# Side-chain replacements in a minibinder for Immunity protein 35

The starting design is a 90-residue helical minibinder modelled against Immunity protein 35. All structures and binding outcomes here are computational estimates, and none has been measured.

Target: MSKLVKSAAELIAMARAELKAHDSDCPDGIEITILRNEGSWEFRTSADQATIARPGYPECVAMIVQIGDHLSKQYDVKD

Starting design: SMSMEEFFDDLRPKLAAYKKLWNKLQAELRELEEEIEELQKDGGEDKEKVQELQAEAKEKLKEFIKKARKVGIKVSEFQLKRNFSFLYRN

Predicted complex (target, then binder):
């Protein structure tokens, strides 16, 4: 079965919607981008030091990584 | 494939365990960073001891990665290196 295709912006929006829907306490200022690798993709996050120091940051990044792993099994990214 | 609701139900206890591991790591690494800073207070003359403390901190990070994977959390090594960049700066 072939995977459905989504744009990077759509995948990132899906991840942010899931974080909001599950009442995650993610600090503002975590940027999410997509990195392509060996026929698939993963989320990559970035943030400044003020954001990294906020409560909830490590859980939020871990959650984004897990969401990306889950989505990458269902979707390929175009572009 | 698992529904997104099932995915989050499965993930929630794993994140709780991960948070405990993270808090322990952060406390241990902060203690080592403070020790390094204290040794460098007078101009940084004990370089061998600083390197030993840095190596100890790197080993704690490696053990954290192993423990996180055992509780079912995929870890981004890129993000961890950014959080503790003082260990890799040179």
């Amino acid at each position: 079965m072939s995977k459905l295709v989504k744009s990077a912006a759509e995948l990132i929006a899906m991840a942010r919607a899931e974080l909001k829907a599950h009442d995650s306490d993610c600090p503002d200022g975590i940027e999410i981008t997509i990195l392509r690798n060996e026929g698939s993709w993963e989320f990559r996050t970035s943030a400044d030091q003020a954001t990294i120091a906020r409560p909830g940051y490590p859980e939020c990044v871990a959650m984004i990584v897990q969401i990306g792993d889950h989505l990458s099994k269902q979707y390929d990214v175009k572009d | 494939s698992m529904s997104m609701e099932e995915f989050f139900d499965d993930l929630r206890p794993k994140l709780a365990a991960y948070k405990k591991l993270w808090n322990k790591l952060q406390a241990e690494l902060r203690e080592l960073e403070e020790e390094i800073e204290e040794l460098q207070k007078d101009g940084g003359e004990d370089k061998e001891k600083v390197q030993e403390l840095q190596a100890e901190a790197k080993e704690k990070l490696k053990e954290f990665i192993k423990k996180a994977r055992k509780v079912g959390i995929k870890v981004s090594e890129f993000q961890l290196k950014r959080n503790f960049s003082f260990l890799y700066r040179n």

The binder's first helix lies along a mostly helical surface, with Met4, Phe7 and Phe8 near target Glu18, Ile67 and His70, and Tyr18, Lys19 and Trp22 near target Pro58 and Glu59. A binder loop carrying Ile73 and Lys74 meets target Val65, Gln66 and Asp69. The third helix reaches the target strand bearing Arg44 and Ser46.

Each trial modifies the working design, meaning the best one so far.

## S1T/W22I

Would ordering S1T/W22I give me a better binder than the start?

Result: No, an equivalent binder is predicted. At the binder's tip, Thr1 grazes target Gln74 as serine does. In the first helix, Ile22 takes over tryptophan's contact with target Pro58, suggesting that a smaller hydrophobic group can serve there. Neither replacement is kept.

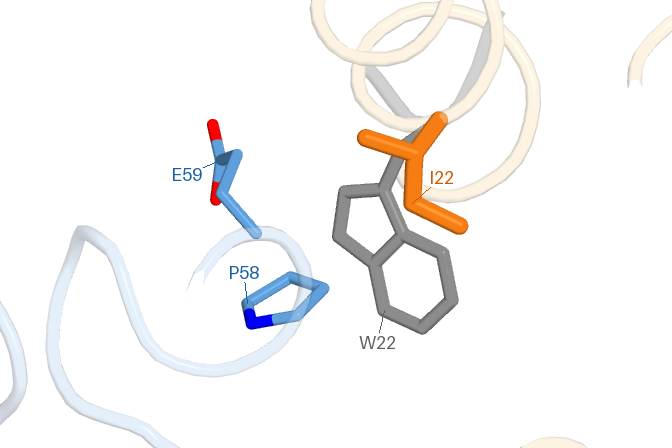
W22I beside target Pro58 and Glu59, with the old side chain gray, the new one orange and target residues blue. Each close-up shows one of several predicted models, with close polar atoms joined by dashes; some don't hold up in repeat predictions, and the text doesn't count them.

## F7Y/F78W

How does F7Y/F78W alter the way the binder recognises the target?

Result: Predicted recognition worsens, so both are set aside. Binder Phe7 rests against target Gln66, Ile67 and His70; tyrosine adds a hydrogen bond to the Gln66 backbone but loses Ile67. Binder position 78 meets target Arg44 with either ring. The lost hydrophobic contact may be the cost, though the two replacements are not separated.

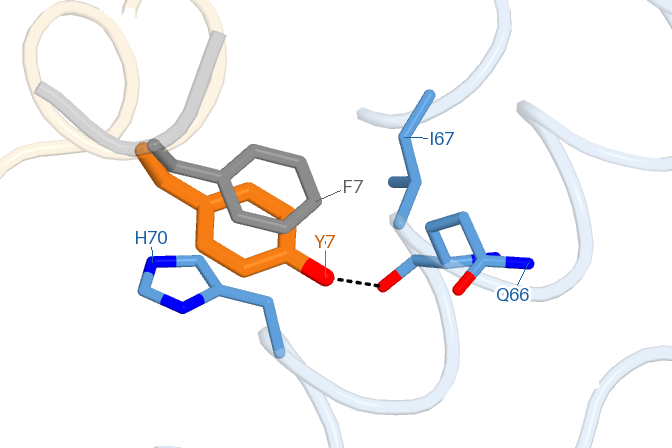
F7Y with target Gln66, Ile67 and His70.

## K19M

I'm tempted to drop K19M from the panel. Would I miss a better binder?

Result: Yes, keep it; it is predicted to bind better. Lys19, in the binder's first helix, forms a salt bridge with target Glu59. Methionine gives that up but lies against both Glu59 and Pro58. Covering the nonpolar proline ring is plausibly worth more than a charge pair that competes with water. K19M enters the working design.

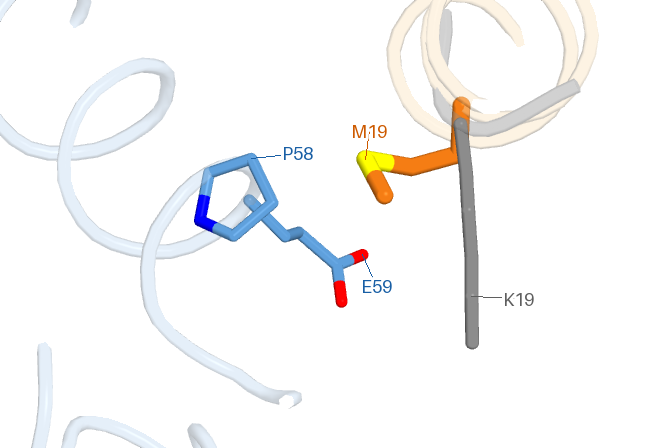
K19M with target Pro58 and Glu59.

## F7N/R82Y

Would ordering F7N/R82Y improve on what I have now?

Result: No, a worse binder is predicted, and neither replacement stays. Binder Asn7 hydrogen-bonds to target His70 but lacks phenylalanine's packing against Gln66, Ile67 and His70. In the third helix, Tyr82 retains arginine's hydrogen bond to the target Ala47 backbone and adds contact with Ser46 and Ile52. Losing the Phe7 ring therefore seems the likelier cause.

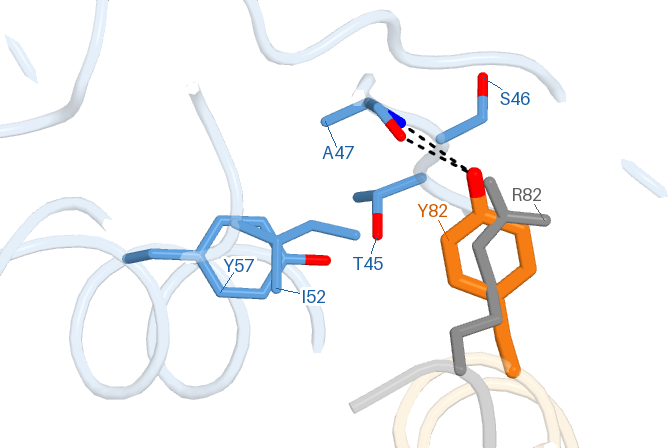
R82Y with target Ser46, Ala47 and Ile52.

## R82Q/N83Q

What does R82Q/N83Q do to recognition of the target?

Result: Modelled recognition improves. Binder Gln82 trades the bond to target Ala47 for contact with Ile52 and Tyr57, including a hydrogen bond to the tyrosine. Binder Gln83, longer than asparagine, settles against the same two residues, which Asn83 only skims. Elsewhere, binder Lys74 gains a salt bridge to target Glu42, while binder Gln79 loses its hydrogen bond to target Thr45. Better coverage of Ile52 and Tyr57 may explain the gain, and both replacements carry forward.

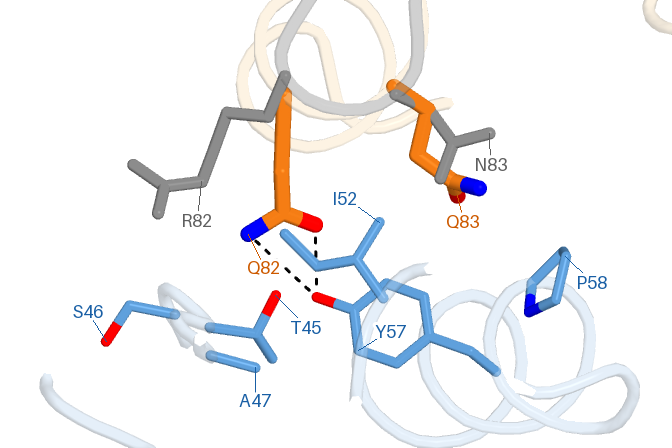
R82Q/N83Q with target Ala47, Ile52 and Tyr57.

## L15R

Would skipping L15R mean missing a better binder?

Result: No, drop it; predicted binding declines. Leu15, in the binder's first helix, touches target Glu59. Arginine forms a salt bridge with that residue and contacts Met63. However, binder Phe8, Lys74 and Gln82 lose their respective links to target Met63, Glu42 and Tyr57, which may outweigh the new charge pair.

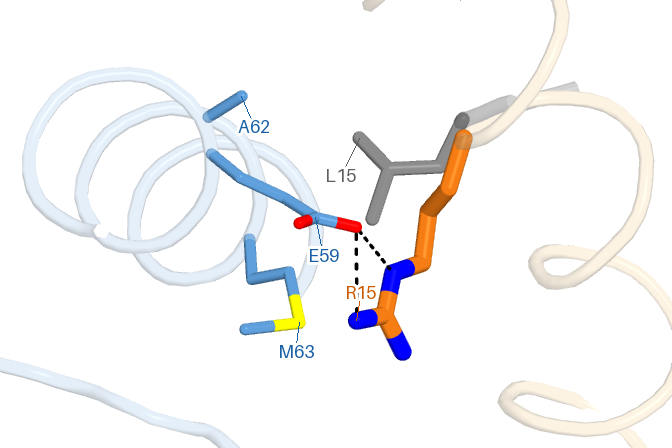
L15R with target Glu59, Ala62 and Met63.

## M4N/L11S

Would M4N/L11S be a better binder to order?

Result: No, it is expected to be worse and is not kept. Binder Met4 lies against target Glu18 and His70; asparagine hydrogen-bonds to both but packs only against Glu18. Shortening binder Leu11 to serine removes its contact with target Gln66, and the binder's salt bridge to target Glu42 also goes. Together, these small polar groups seem a poor substitute for the first helix's nonpolar bulk.

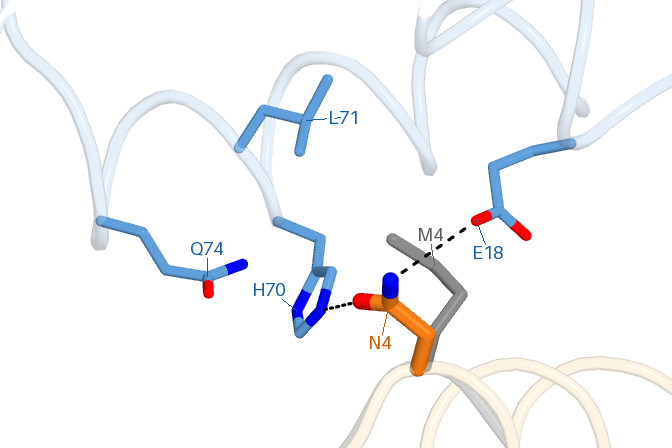
M4N with target Glu18, His70, Leu71 and Gln74.

## Y18M

How does Y18M change recognition?

Result: Computed recognition worsens, so tyrosine stays. Tyr18, in the binder's first helix, sits against target Ala62, whereas methionine only brushes Pro58, Glu59 and Ala62. Binder Leu15 shifts from target Glu59 to Ala62 and Met63, and a hydrogen bond to target His70 and the Glu42 salt bridge disappear. A rigid ring probably covers the small alanine better than a flexible chain does.

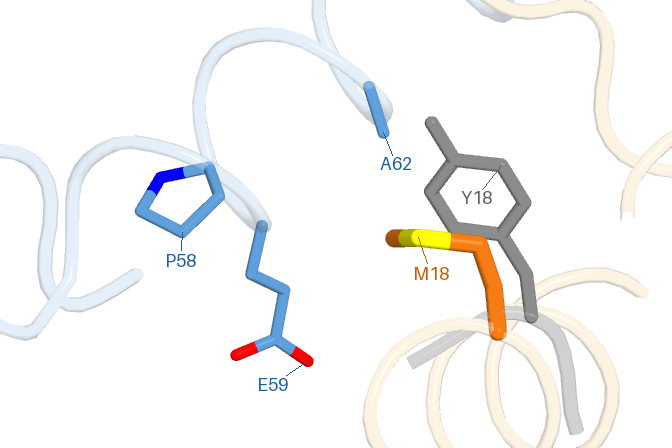
Y18M with target Pro58, Glu59 and Ala62.

## I73L/Q79W

If I leave out I73L/Q79W, am I passing up a better binder?

Result: No, predicted binding is about the same, and the working design stands. In the binder's loop, Leu73 preserves isoleucine's contact with target Gln66. In the third helix, Trp79 keeps glutamine's contact with target Val61, swaps a hydrogen bond to the Pro58 backbone for one to Tyr57, and leans on both. Losses elsewhere, including binder Lys74's salt bridge to target Asp69, may offset the added packing.

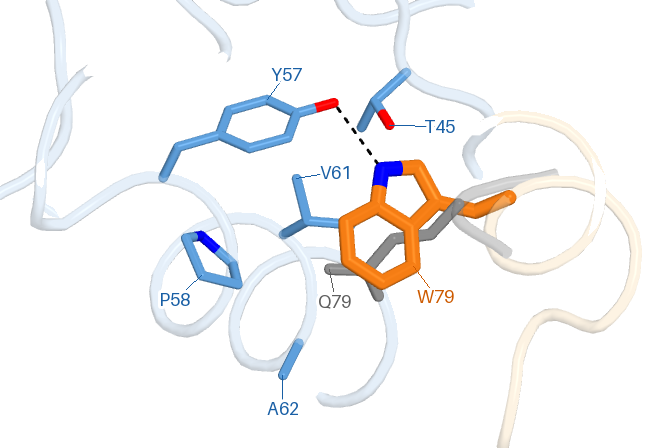
Q79W with target Tyr57, Pro58 and Val61.

## A57G/Q79A

Would ordering A57G/Q79A get me a better binder?

Result: Yes, a better binder is predicted, and both replacements join the working design. Binder position 57, in the second helix, has no lasting contact with the target before or after. Binder Ala79 gives up the bond to target Pro58 and only grazes Thr45, Tyr57 and Val61. Binder Gln82 leaves target Tyr57 and bonds to the Ala47 backbone, while binder Leu15 replaces Phe8 against target Met63. These contacts do not clearly explain the gain.

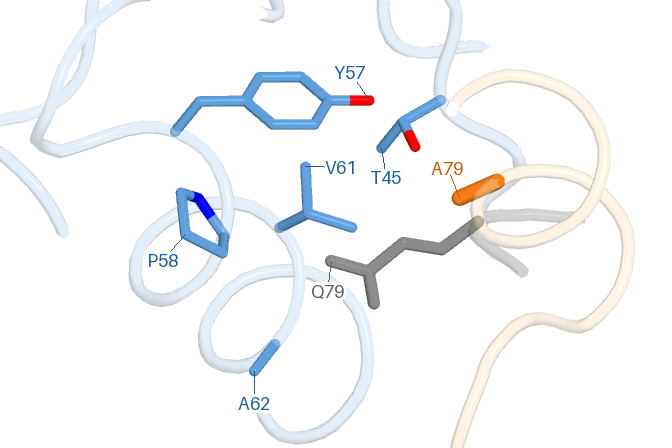
Q79A with target Thr45, Tyr57, Pro58 and Val61.

## I73R/Q83R

How does recognition respond to I73R/Q83R?

Result: It is predicted to become far worse, so neither is kept. Binder Arg73 still meets target Gln66, but neighbouring Lys74 loses its salt bridge to target Asp69. Binder Arg83 holds target Ile52 and loses Tyr57. Positive charge may suit one or both sites poorly, although the contact changes look modest for so large a drop.

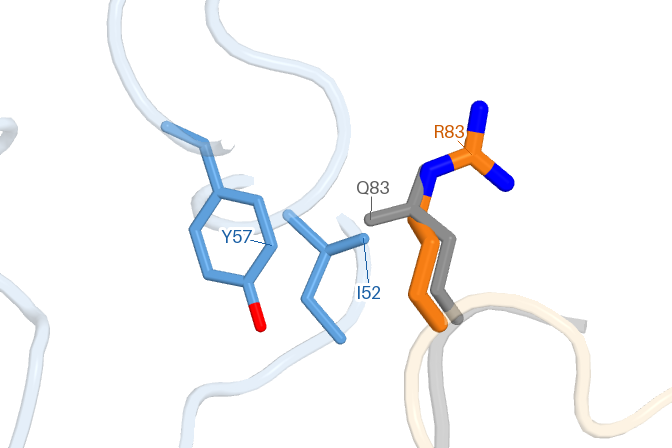
Q83R with target Ile52 and Tyr57.

## G72Y/F78Y

Would cutting G72Y/F78Y from the panel cost me a better binder?

Result: No, it is expected to bind about the same and is left out. Despite its size, Tyr72 in the binder's loop makes only glancing contact with target Gln66, as glycine does. Binder Tyr78 lies against target Arg44 like phenylalanine, with no evident role for its hydroxyl.

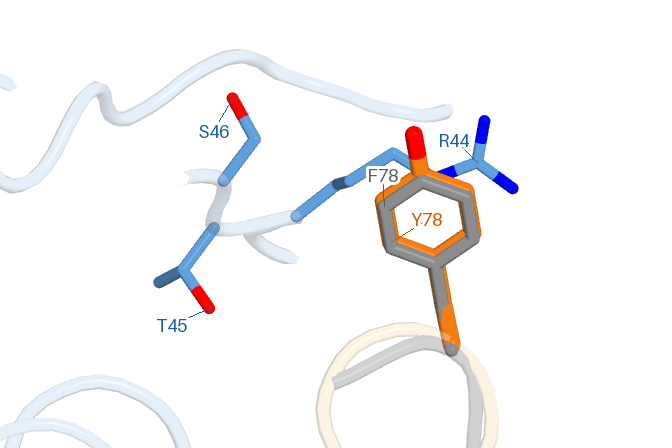
F78Y with target Arg44, Thr45 and Ser46.

## K74T/S76I

Would K74T/S76I give me a better binder than I have now?

Result: No, the prediction is a worse binder, so the loop stays as it is. Binder Thr74 keeps the backbone hydrogen bond to target Gln66 and the contact with Val65, but loses lysine's salt bridges to Glu42 and Asp69. Binder Ile76 meets Val65 more fully than serine does, while the third helix loses contacts with target Arg44, Ala47 and Ile52. Removing a positive charge between two acids plausibly contributes.

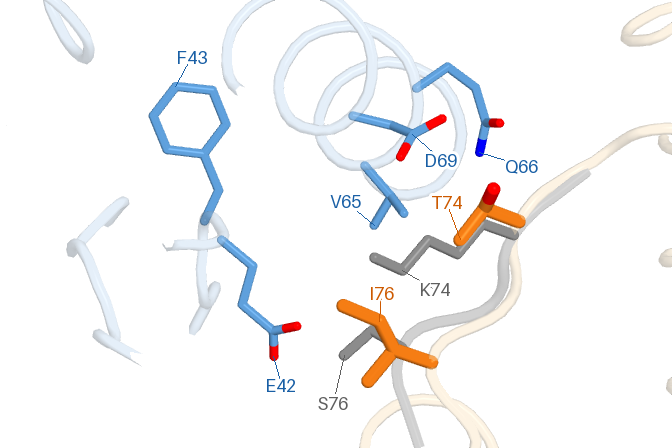
K74T/S76I with target Glu42, Val65, Gln66 and Asp69.

## M2Y

How does M2Y affect recognition of the target?

Result: Modelled recognition is essentially unchanged, and methionine stays. Near the binder's N-terminus, Met2 makes a backbone hydrogen bond to target His70, whereas tyrosine rests against that histidine instead. The exchange appears roughly even.

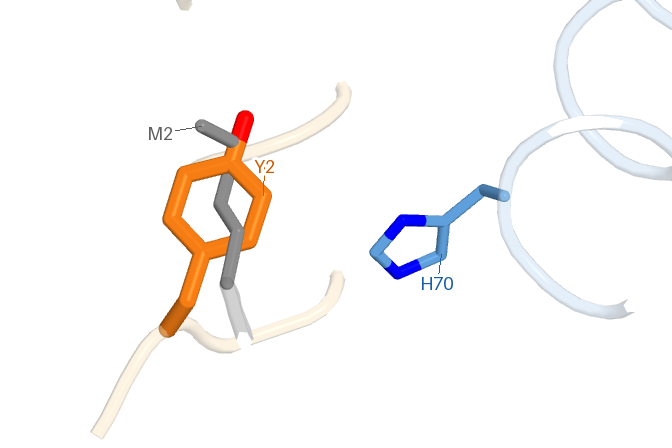
M2Y with target His70.

## Q82D/Q83V

Suppose I drop Q82D/Q83V. Do I miss a better binder?

Result: No, computed binding is about the same, so the pair is not adopted. Binder Asp82 exchanges glutamine's contacts with target Ser46, Ala47 and Ile52 for a backbone hydrogen bond to Gln49. Binder Val83 still covers target Ile52 and Tyr57, and binder Phe78 gains contact with target Leu35. Position 83 may depend more on packing than on its amide.

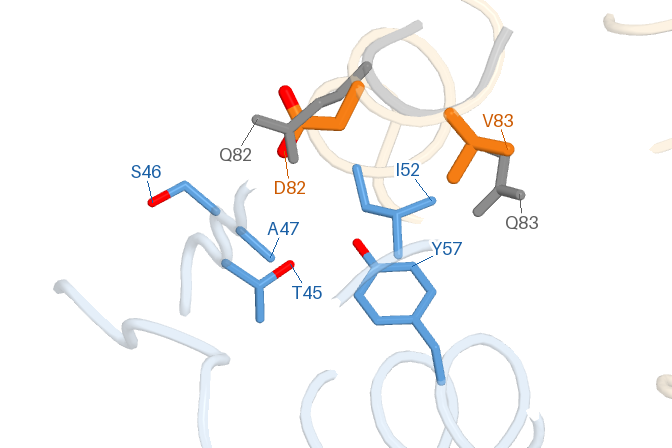
Q82D/Q83V with target Ser46, Ala47, Ile52 and Tyr57.

## I73S

Would ordering I73S give me a better binder?

Result: No, a worse binder is predicted, and isoleucine stays. Binder Ile73 presses against target Gln66, which serine hardly reaches. Leucine is tolerated in an earlier pair, while the arginine pair fares badly despite keeping this contact, suggesting a need for bulk that is also nonpolar.

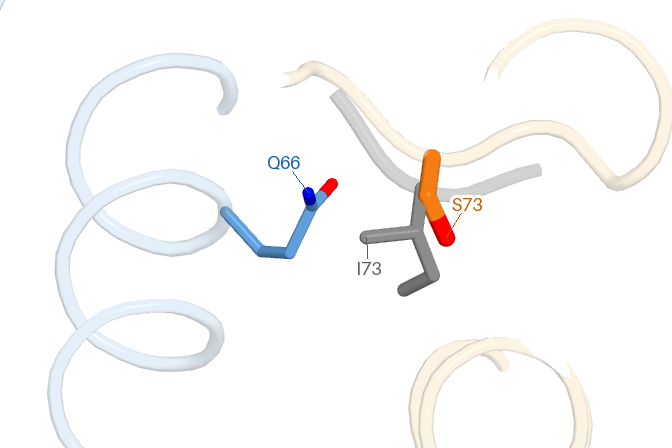
I73S with target Gln66.

## What does this target want from a binder?

The best design in the series carries K19M/A57G/Q79A/R82Q/N83Q. It is predicted to bind far better than the start, with a confidently modelled interface.

Final design: SMSMEEFFDDLRPKLAAYMKLWNKLQAELRELEEEIEELQKDGGEDKEKVQELQAEGKEKLKEFIKKARKVGIKVSEFALKQQFSFLYRN

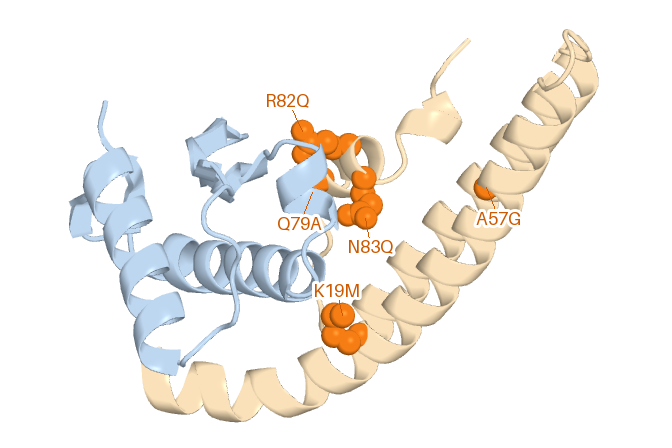
The final complex, with the target pale blue, the binder pale orange and side chains that differ from the start as orange spheres.

The predictions favour a largely hydrophobic face on the binder's first helix. Met4, Phe7, Phe8 and Leu11 cover the target region around Glu18, Gln66, Ile67 and His70. Binder Leu15, Tyr18 and Met19, with tryptophan or isoleucine at 22, cover target Pro58, Glu59, Ala62 and Met63.

In the binder's loop, they favour a branched hydrophobic residue at 73 against target Gln66, and lysine at 74 between target Glu42 and Asp69. In the third helix, they favour an aromatic ring at 78 against target Arg44 and an uncharged residue at 83 spanning target Ile52 and Tyr57. Binder Gly57, Ala79, Gln82 and Gln83 arrive in pairs, so their individual contributions remain uncertain.

The predictions discourage positive charge at binder positions 15 and 19, even though it pairs with target Glu59, and loss of the ring at 18. Designs with small polar residues at 4, 7, 11 or 73 also fare worse, as does the one with arginine at both 73 and 83. On this modelled surface, a new hydrogen bond or salt bridge seldom repays lost nonpolar packing.